# Substitutions in a minibinder against a DUF3253 domain-containing protein

The target is a DUF3253 domain-containing protein from Alphaproteobacteria.

Target sequence: MAMPSPNPAQFLSSLLSAVHELTGRRPPPTWTHVDKVQTRLGTANRDAIDAAIRVAVAKGWLRADGDPPSSITLTVGGIKLISPGEAGAKPK

Starting binder sequence: MSEEQEERLKKLSPEEQERIRKAYEEIEKNYGEEIEEIVKKYPPQKTEEARAERSEKGSEEILKFLKSRGVKSNGKLPFVVELLAVKYGLTQ

The predicted pose of the binder on its target:
């Protein structure tokens, strides 16, 4: 029987928002540590965070450093995705 | 280092603060000229979004350059590059 899984798109949006809040909503690049992001998200599932980071990097919304990632920052593209003044969380 | 940079450093353990300060000074001493050349490729911008894009692209190039020279990326290098970006005017 399959275990319930988090909604990948919803989880990714939460990740980007957490990074934005942890970096004080400052302009890119402002780096934060993945440990702080995990604490903010309130999850023990580090693998889900790492997978979401890889997706966000591939999409150009985050940049990450380390293997596995230890530091991350939003890009301009990532901020546009989640900026409340631009188009909310889903830019085209 | 600016007063804002000092405040961000104070939030880290004393050991991490020392490592970051030493890395900042050593990178500036060893690679300051090359970092200036990278910054010149990204001229100052007039809008907040363009300044963020400039800082993002310039900082990414600096980070890649330092990694190519064997500077370790043990989760601290992106923060050091962020500090250098402010020093060299990439955020303006």
């Amino acid at each position: 029987m399959a275990m319930p899984s988090p909604n990948p798109a919803q989880f990714l949006s939460s990740l980007l928002s957490a990074v934005h809040e942890l970096t004080g909503r400052r302009p890119p690049p402002t780096w934060t540590h993945v440990d702080k992001v995990q604490t903010r998200l309130g999850t023990a599932n580090r693998d889900a965070i790492d997978a979401a980071i890889r997706v966000a990097v591939a999409k150009g919304w985050l940049r990450a450093d380390g293997d596995p990632p230890s530091s991350i920052t939003l890009t301009v593209g990532g901020i546009k995705l989640i900026s409340p003044g631009e188009a909310g969380a889903k830019p085209k | 280092m600016s007063e804002e940079q000092e405040e961000r450093l104070k939030k880290l353990s004393p050991e991490e603060q020392e490592r970051i300060r030493k890395a900042y000074e050593e990178i500036e001493k060893n690679y300051g000229e090359e970092i200036e050349e990278i910054v010149k490729k990204y001229p100052p911008q007039k809008t907040e979004e363009a300044r963020a894009e400039r800082s993002e692209k310039g900082s990414e190039e600096i980070l890649k350059f330092l990694k190519s020279r064997g500077v370790k990326s043990n989760g601290k290098l992106p923060f050091v590059v962020e500090l250098l970006a402010v020093k060299y005017g990439l955020t303006q």

All structures and binding outcomes described here are predicted, and none has been measured.

## Helix 3 and the margins of the interface

The first variant puts tyrosine in place of both Glu48, in binder helix 3, and Lys76, in a binder loop. Neither original residue has a steady target contact. The binder with both is a stronger predicted hit than the starting design and becomes the running best. Tyr48 lies against target Pro27 and Ala87, and the binder gains contacts elsewhere with target Arg26, His33 and Lys36. Tyr76 finds no steady partner, so nonpolar packing by Tyr48 is a plausible explanation, although neither substitution is tested alone.

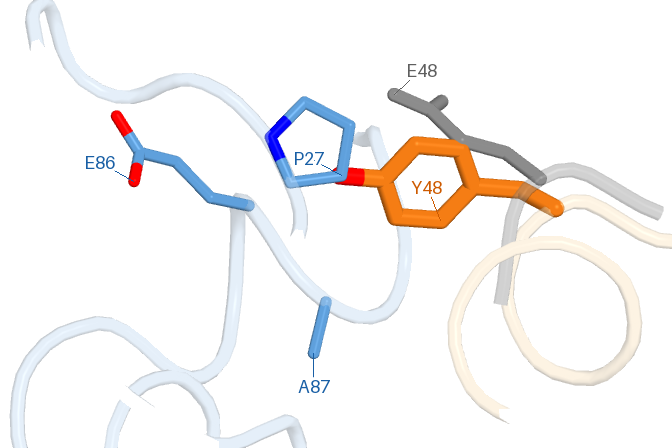
Tyrosine in place of Glu48, with the old side chain gray, the new one orange, and target Pro27, Glu86 and Ala87 blue. In every panel, a dashed line is a polar contact in that particular model; only those that persist from model to model count as bonds in the text.

Proline in place of Leu12 alters a binder loop residue that grazes target His33. The predicted effect on binding is about neutral. Pro12 brushes target Lys36 instead, and neighboring gains and losses may cancel: binder Glu6 pairs with target Arg40, while binder Arg8 leaves target Arg26. Only improvements are carried forward, so Leu12 stays.

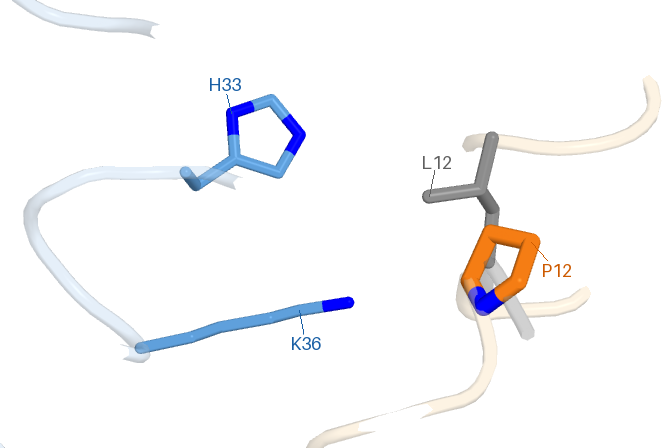
Proline in place of Leu12, near target His33 and Lys36.

Glycine in place of Leu63 removes a helix 3 side chain in light contact with target Trp31. Should the binder carry it, its affinity is expected to fall sharply. Gly63 has no steady target contact. So small a loss hardly explains the result, and glycine may instead destabilize the helix.

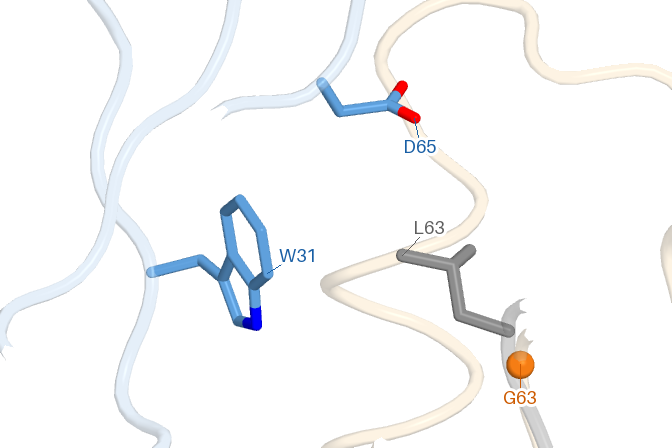
Glycine in place of Leu63, near target Trp31 and Asp65.

The next variant has threonine in place of Ser59, which rests on target Pro29, and aspartate in place of Thr91, a loop residue with no steady target partner. This binder is a far weaker predicted hit than the running best. Thr59 only skims target Pro29 and Trp31, and hydrogen bonds to target His33 and Lys36 disappear elsewhere. The variant does not separate the two substitutions.

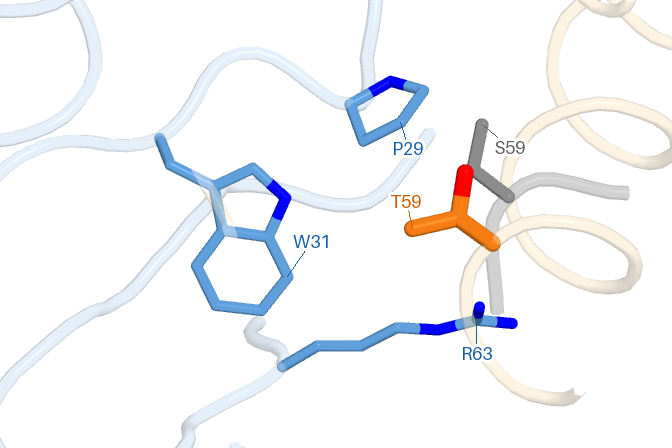
Threonine in place of Ser59, near target Pro29, Trp31 and Arg63.

Leucine in place of Ile20 changes a helix 2 residue that makes no lasting target contact. The computed effect on binding is roughly neutral. Leu20 also stays off the target, and the binder probably tolerates an exchange of similar hydrophobic side chains here.

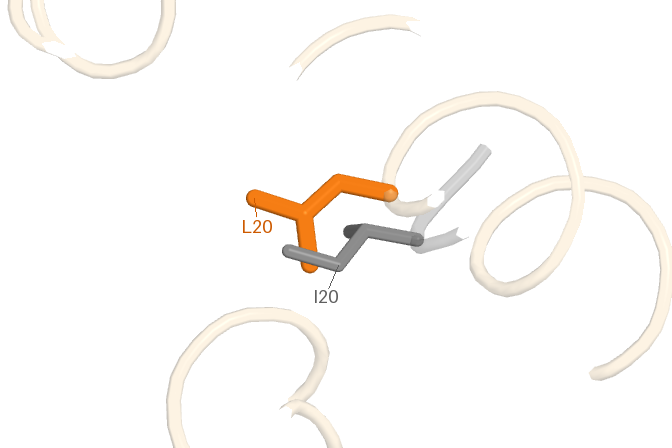
Leucine in place of Ile20, with no target residue close enough to draw.

## The target's Trp31 and Val76 patches

One variant combines glutamate in place of Tyr48, which contacts target Pro27 and Ala87, with isoleucine in place of Pro78, a helix 4 residue seated against target Trp31 and Asp65. Should the binder carry both, its predicted affinity will drop steeply. No reliable bound arrangement emerges. Two separate contact sites change together, and either could be responsible.

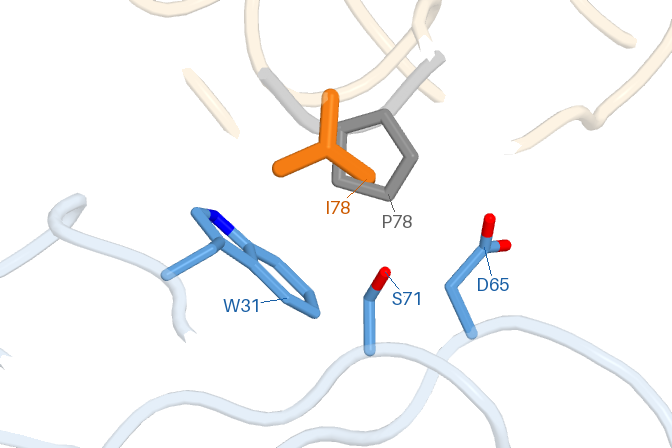
Isoleucine in place of Pro78, with target Trp31, Asp65 and Ser71.

Glutamate in place of Pro78 changes only the residue facing target Trp31 and Asp65. The resulting binder is predicted to be a much weaker hit than the running best. It cannot be placed on the target with confidence. A carboxylate would plausibly be repelled by target Asp65 and cover the tryptophan less well than the proline ring does.

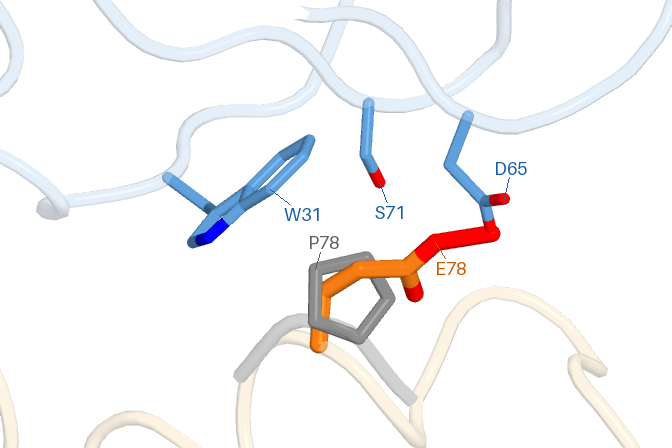
Glutamate in place of Pro78, with target Trp31, Asp65 and Ser71.

Tryptophan in place of Glu56 replaces a helix 3 residue that touches target Pro28 and Thr75 and hydrogen-bonds to the backbone of target Val76. The modelled effect is strongly unfavorable for binding. The complex has no dependable geometry, perhaps because the bulky indole cannot accept a hydrogen bond as glutamate can.

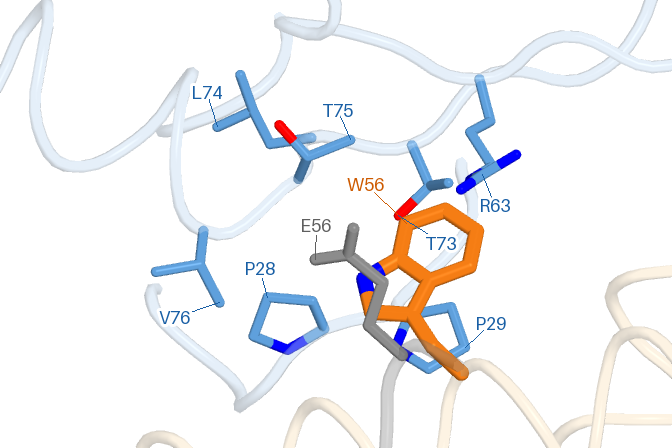
Tryptophan in place of Glu56, with target residues including Pro28, Arg63, Thr75 and Val76.

Valine in place of Pro78 offers target Trp31 and Asp65 a small branched side chain instead of a ring. Should the binder carry it, its affinity is predicted to fall. Val78 keeps both contacts, but hydrogen bonds from binder Gly75 to target Ser71 and from binder Glu56 to target Val76 are lost. Proline may therefore contribute backbone geometry as well as a nonpolar surface.

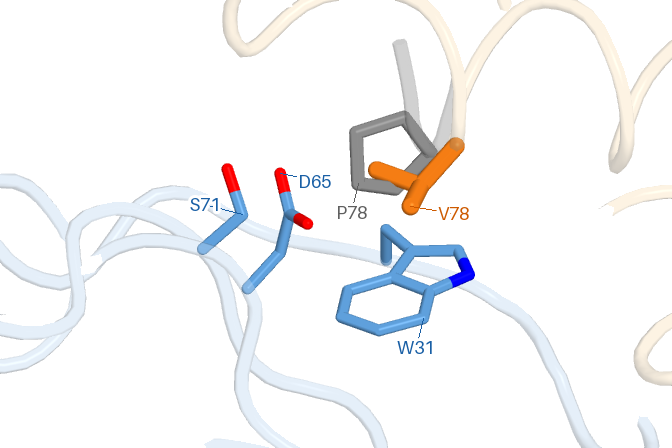
Valine in place of Pro78, near target Trp31, Asp65 and Ser71.

## The target's proline-rich loop and its surroundings

Leucine in place of Ala52 enlarges a helix 3 residue that only just reaches target Pro27, Pro28 and Val76. The binder with Leu52 is a stronger predicted hit and becomes the running best. Leucine settles against target Pro27 and Ala87, while binder Tyr48 gives up its contact with that proline. Binder Glu56 and Ala85 gain packing with target Val76 and Pro29, respectively. Leucine probably fills nonpolar space that alanine leaves open.

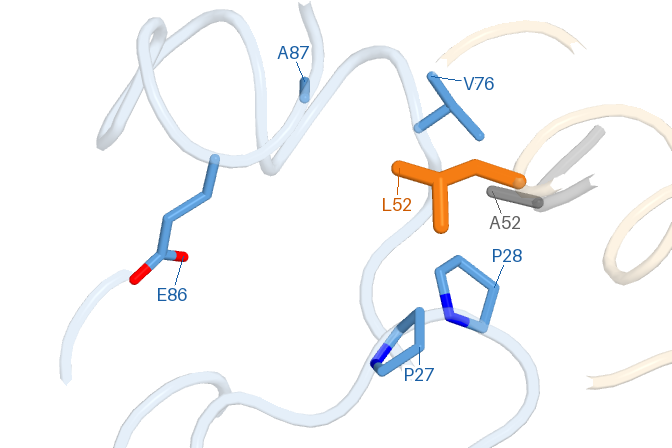
Leucine in place of Ala52, near target Pro27, Pro28, Val76, Glu86 and Ala87.

Glutamine in place of Glu60 removes the charge from a helix 3 residue that lies along target Arg63 and forms a salt bridge with it. The predicted effect on binding is essentially neutral, and Glu60 stays. Gln60 preserves the packing without the salt bridge, suggesting that this charge pair contributes little.

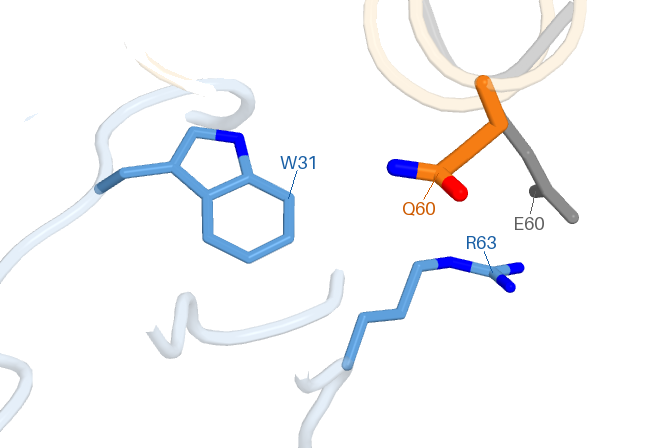
Glutamine in place of Glu60, near target Trp31 and Arg63.

Another variant has glutamate in place of both Leu52, which meets target Pro27 and Ala87, and Pro78, which meets target Trp31 and Asp65. Should the binder carry the pair, its computed affinity will fall greatly. No trustworthy complex is obtained. Glu78 alone has a similar result in the earlier variant, so the cost of Glu52, if any, is unknown.

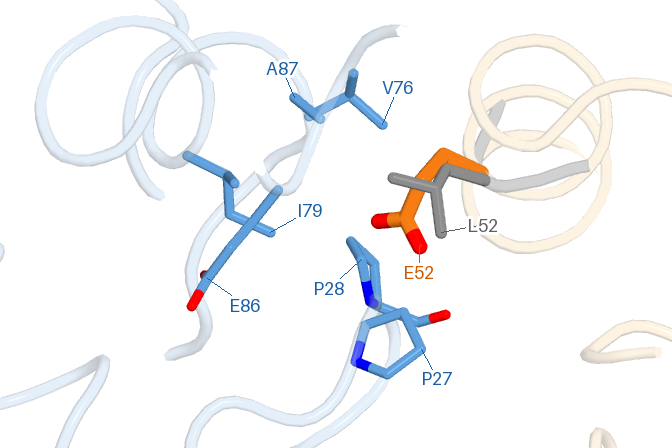
Glutamate in place of Leu52, laid onto the earlier design's pose, with target residues including Pro27, Val76 and Ala87.

Tryptophan in place of Ser55 replaces a small helix 3 residue hydrogen-bonded to the backbone of target Pro28. This binder is a far weaker modelled hit than the running best. Trp55 leans on target Pro28 and bonds to the backbone of target Pro29, while binder Arg8 loses its contacts with target Arg26 and Pro29. Despite the new contacts, the large ring may disturb the fit of the target loop.

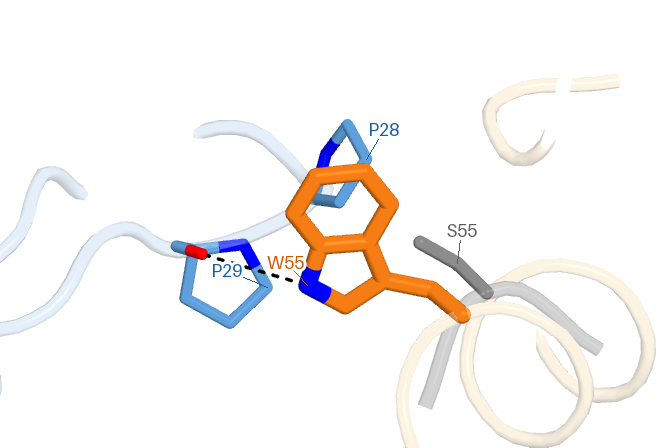
Tryptophan in place of Ser55, near target Pro28 and Pro29.

Proline in place of Glu56 is paired with tyrosine in place of Phe79. The glutamate engages target Thr75 and Val76, and the phenylalanine, in helix 4, covers target Trp31, Thr32 and His33. The predicted effect is highly unfavorable for binding. The binder's position on the target is unresolved. Proline could distort helix 3 and the added hydroxyl could crowd the target, but their contributions cannot be separated.

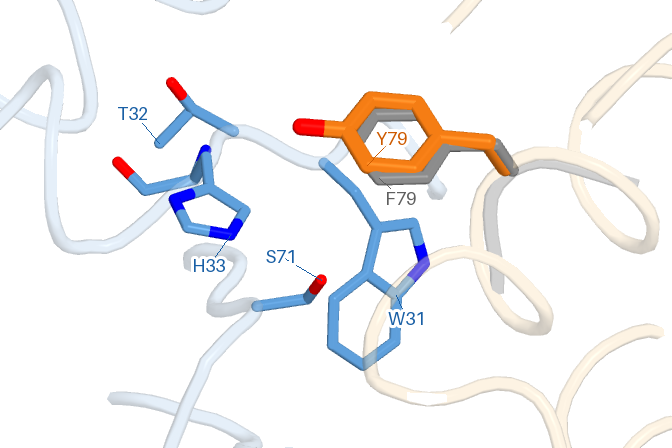
Tyrosine in place of Phe79, with target Trp31, Thr32, His33 and Ser71.

Histidine in place of Glu56 is a single substitution at the same contact with target Thr75 and Val76. Should the binder carry it, its affinity is expected to decline steeply. His56 touches target Pro28, Thr75 and Val76 but lacks the backbone hydrogen bond. Together with the other variants at this position, this suggests that packing cannot replace the glutamate's bond.

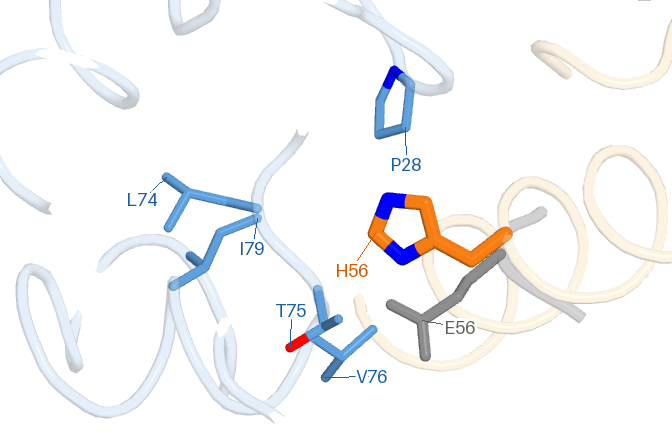
Histidine in place of Glu56, near target Pro28, Leu74, Thr75, Val76 and Ile79.

Tyrosine in place of Ser55 exchanges the small residue bonded to the backbone of target Pro28 for an aromatic one that also bears a hydroxyl. The binder with Tyr55 is a much weaker predicted hit than the running best. No convincing binding mode is found. As with tryptophan, the likely problem is too little room beside the target loop.

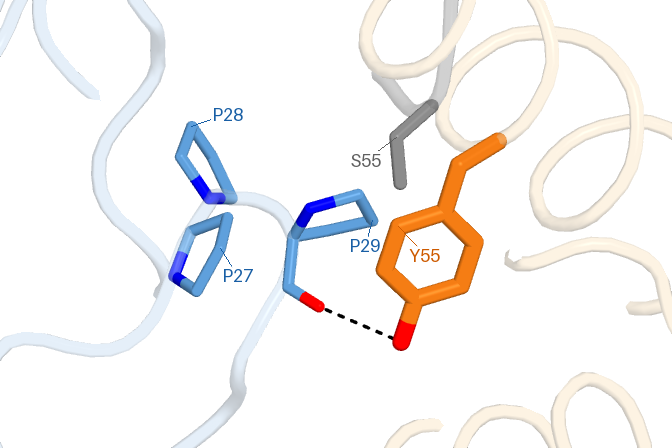
Tyrosine in place of Ser55, with target Pro27, Pro28 and Pro29.

Phenylalanine in place of Leu52 enlarges the side chain resting against target Pro27 and Ala87. The computed effect is unfavorable for binding. Phe52 contacts target Thr75, Val76 and Ile79 instead, and binder Glu53 loses touch with target Val76. The rigid ring seems unable to occupy leucine's site, so shape probably matters alongside hydrophobicity.

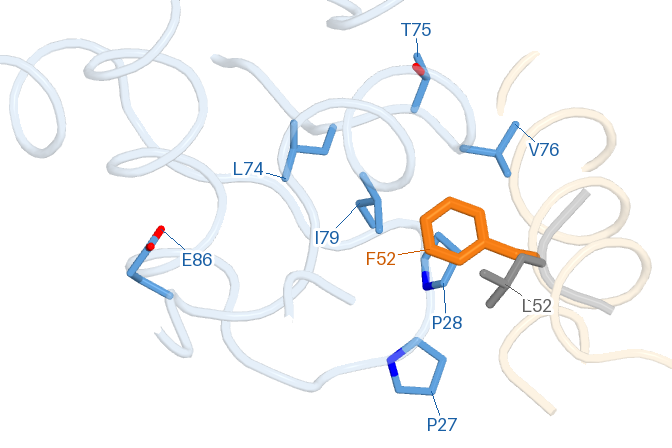
Phenylalanine in place of Leu52, with target residues including Pro27, Thr75, Val76 and Ile79.

## Between target Pro29 and Arg63

Aspartate in place of Ser59 adds a charge where helix 3 meets target Pro29. Should the binder carry it, its predicted affinity will fall. Asp59 keeps that contact and forms a salt bridge with target Arg63, but the bridge from binder Glu7 to target Arg26 and a hydrogen bond to target Lys36 are lost. The new charge pair may not repay the cost of stripping water from a carboxylate beside proline.

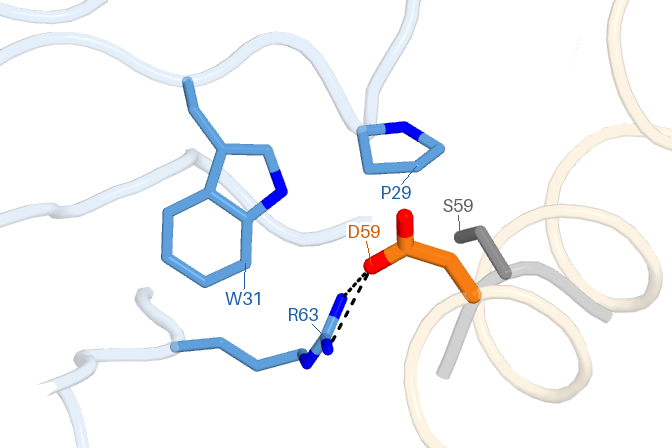
Aspartate in place of Ser59, near target Pro29, Trp31 and Arg63.

Threonine in place of Ser59, this time alone, adds a methyl group to the residue touching target Pro29. The binder with Thr59 is a stronger predicted hit than the running best, and the substitution is kept. Thr59 sits against target Pro28 and hydrogen-bonds to target Arg63, apparently suiting a site that is partly nonpolar and partly polar. The earlier paired variant may have suffered from Asp91, or from having threonine in a binder that still carries Ala52.

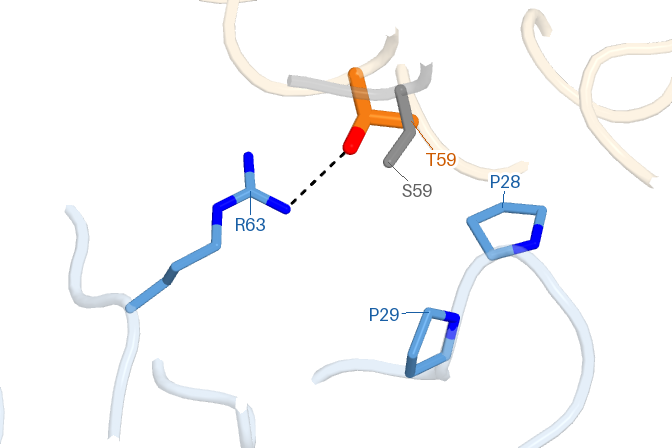
Threonine in place of Ser59, near target Pro28, Pro29 and Arg63.

## The whole interface

The best design overall carries tyrosine in place of Glu48 and of Lys76, leucine in place of Ala52, and threonine in place of Ser59. Its predicted binding is far better than that of the starting design, and its interface is modelled with confidence.

Final binder sequence: MSEEQEERLKKLSPEEQERIRKAYEEIEKNYGEEIEEIVKKYPPQKTYEARLERSEKGTEEILKFLKSRGVKSNGYLPFVVELLAVKYGLTQ

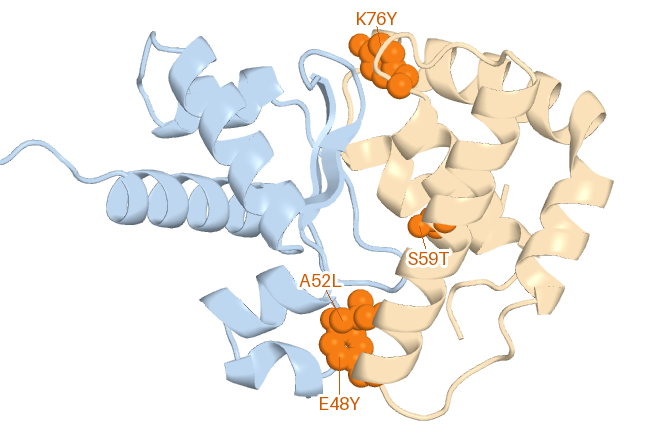
The final complex, with the target pale blue, the binder pale orange, and side chains that differ from the start as orange spheres.

The predictions favor a binder helix that fits closely along target Pro27, Pro28 and Pro29. On the binder, this means a medium aliphatic residue such as leucine at 52, a small residue such as serine at 55, and a compact, uncharged hydrogen-bonding residue such as threonine at 59. Tyrosine at 48 extends the packing to target Ala87, Ala89 and Pro91, although its benefit is seen only together with binder Tyr76, which touches target His33 in the final model.

They also favor keeping binder Glu56 for its bond to the target Val76 backbone, binder Pro78 against target Trp31, and binder Leu63, probably for helix stability. Binder Phe79 and Glu82 also engage target Trp31, but neither is tested alone, while binder positions 12, 20 and 60 tolerate the substitutions tried. The predictions disfavor aromatic bulk at 52, 55 and 56, negative charge at 59 and 78, and glycine at 63. Around target Arg63, a close fit appears to matter more than a salt bridge.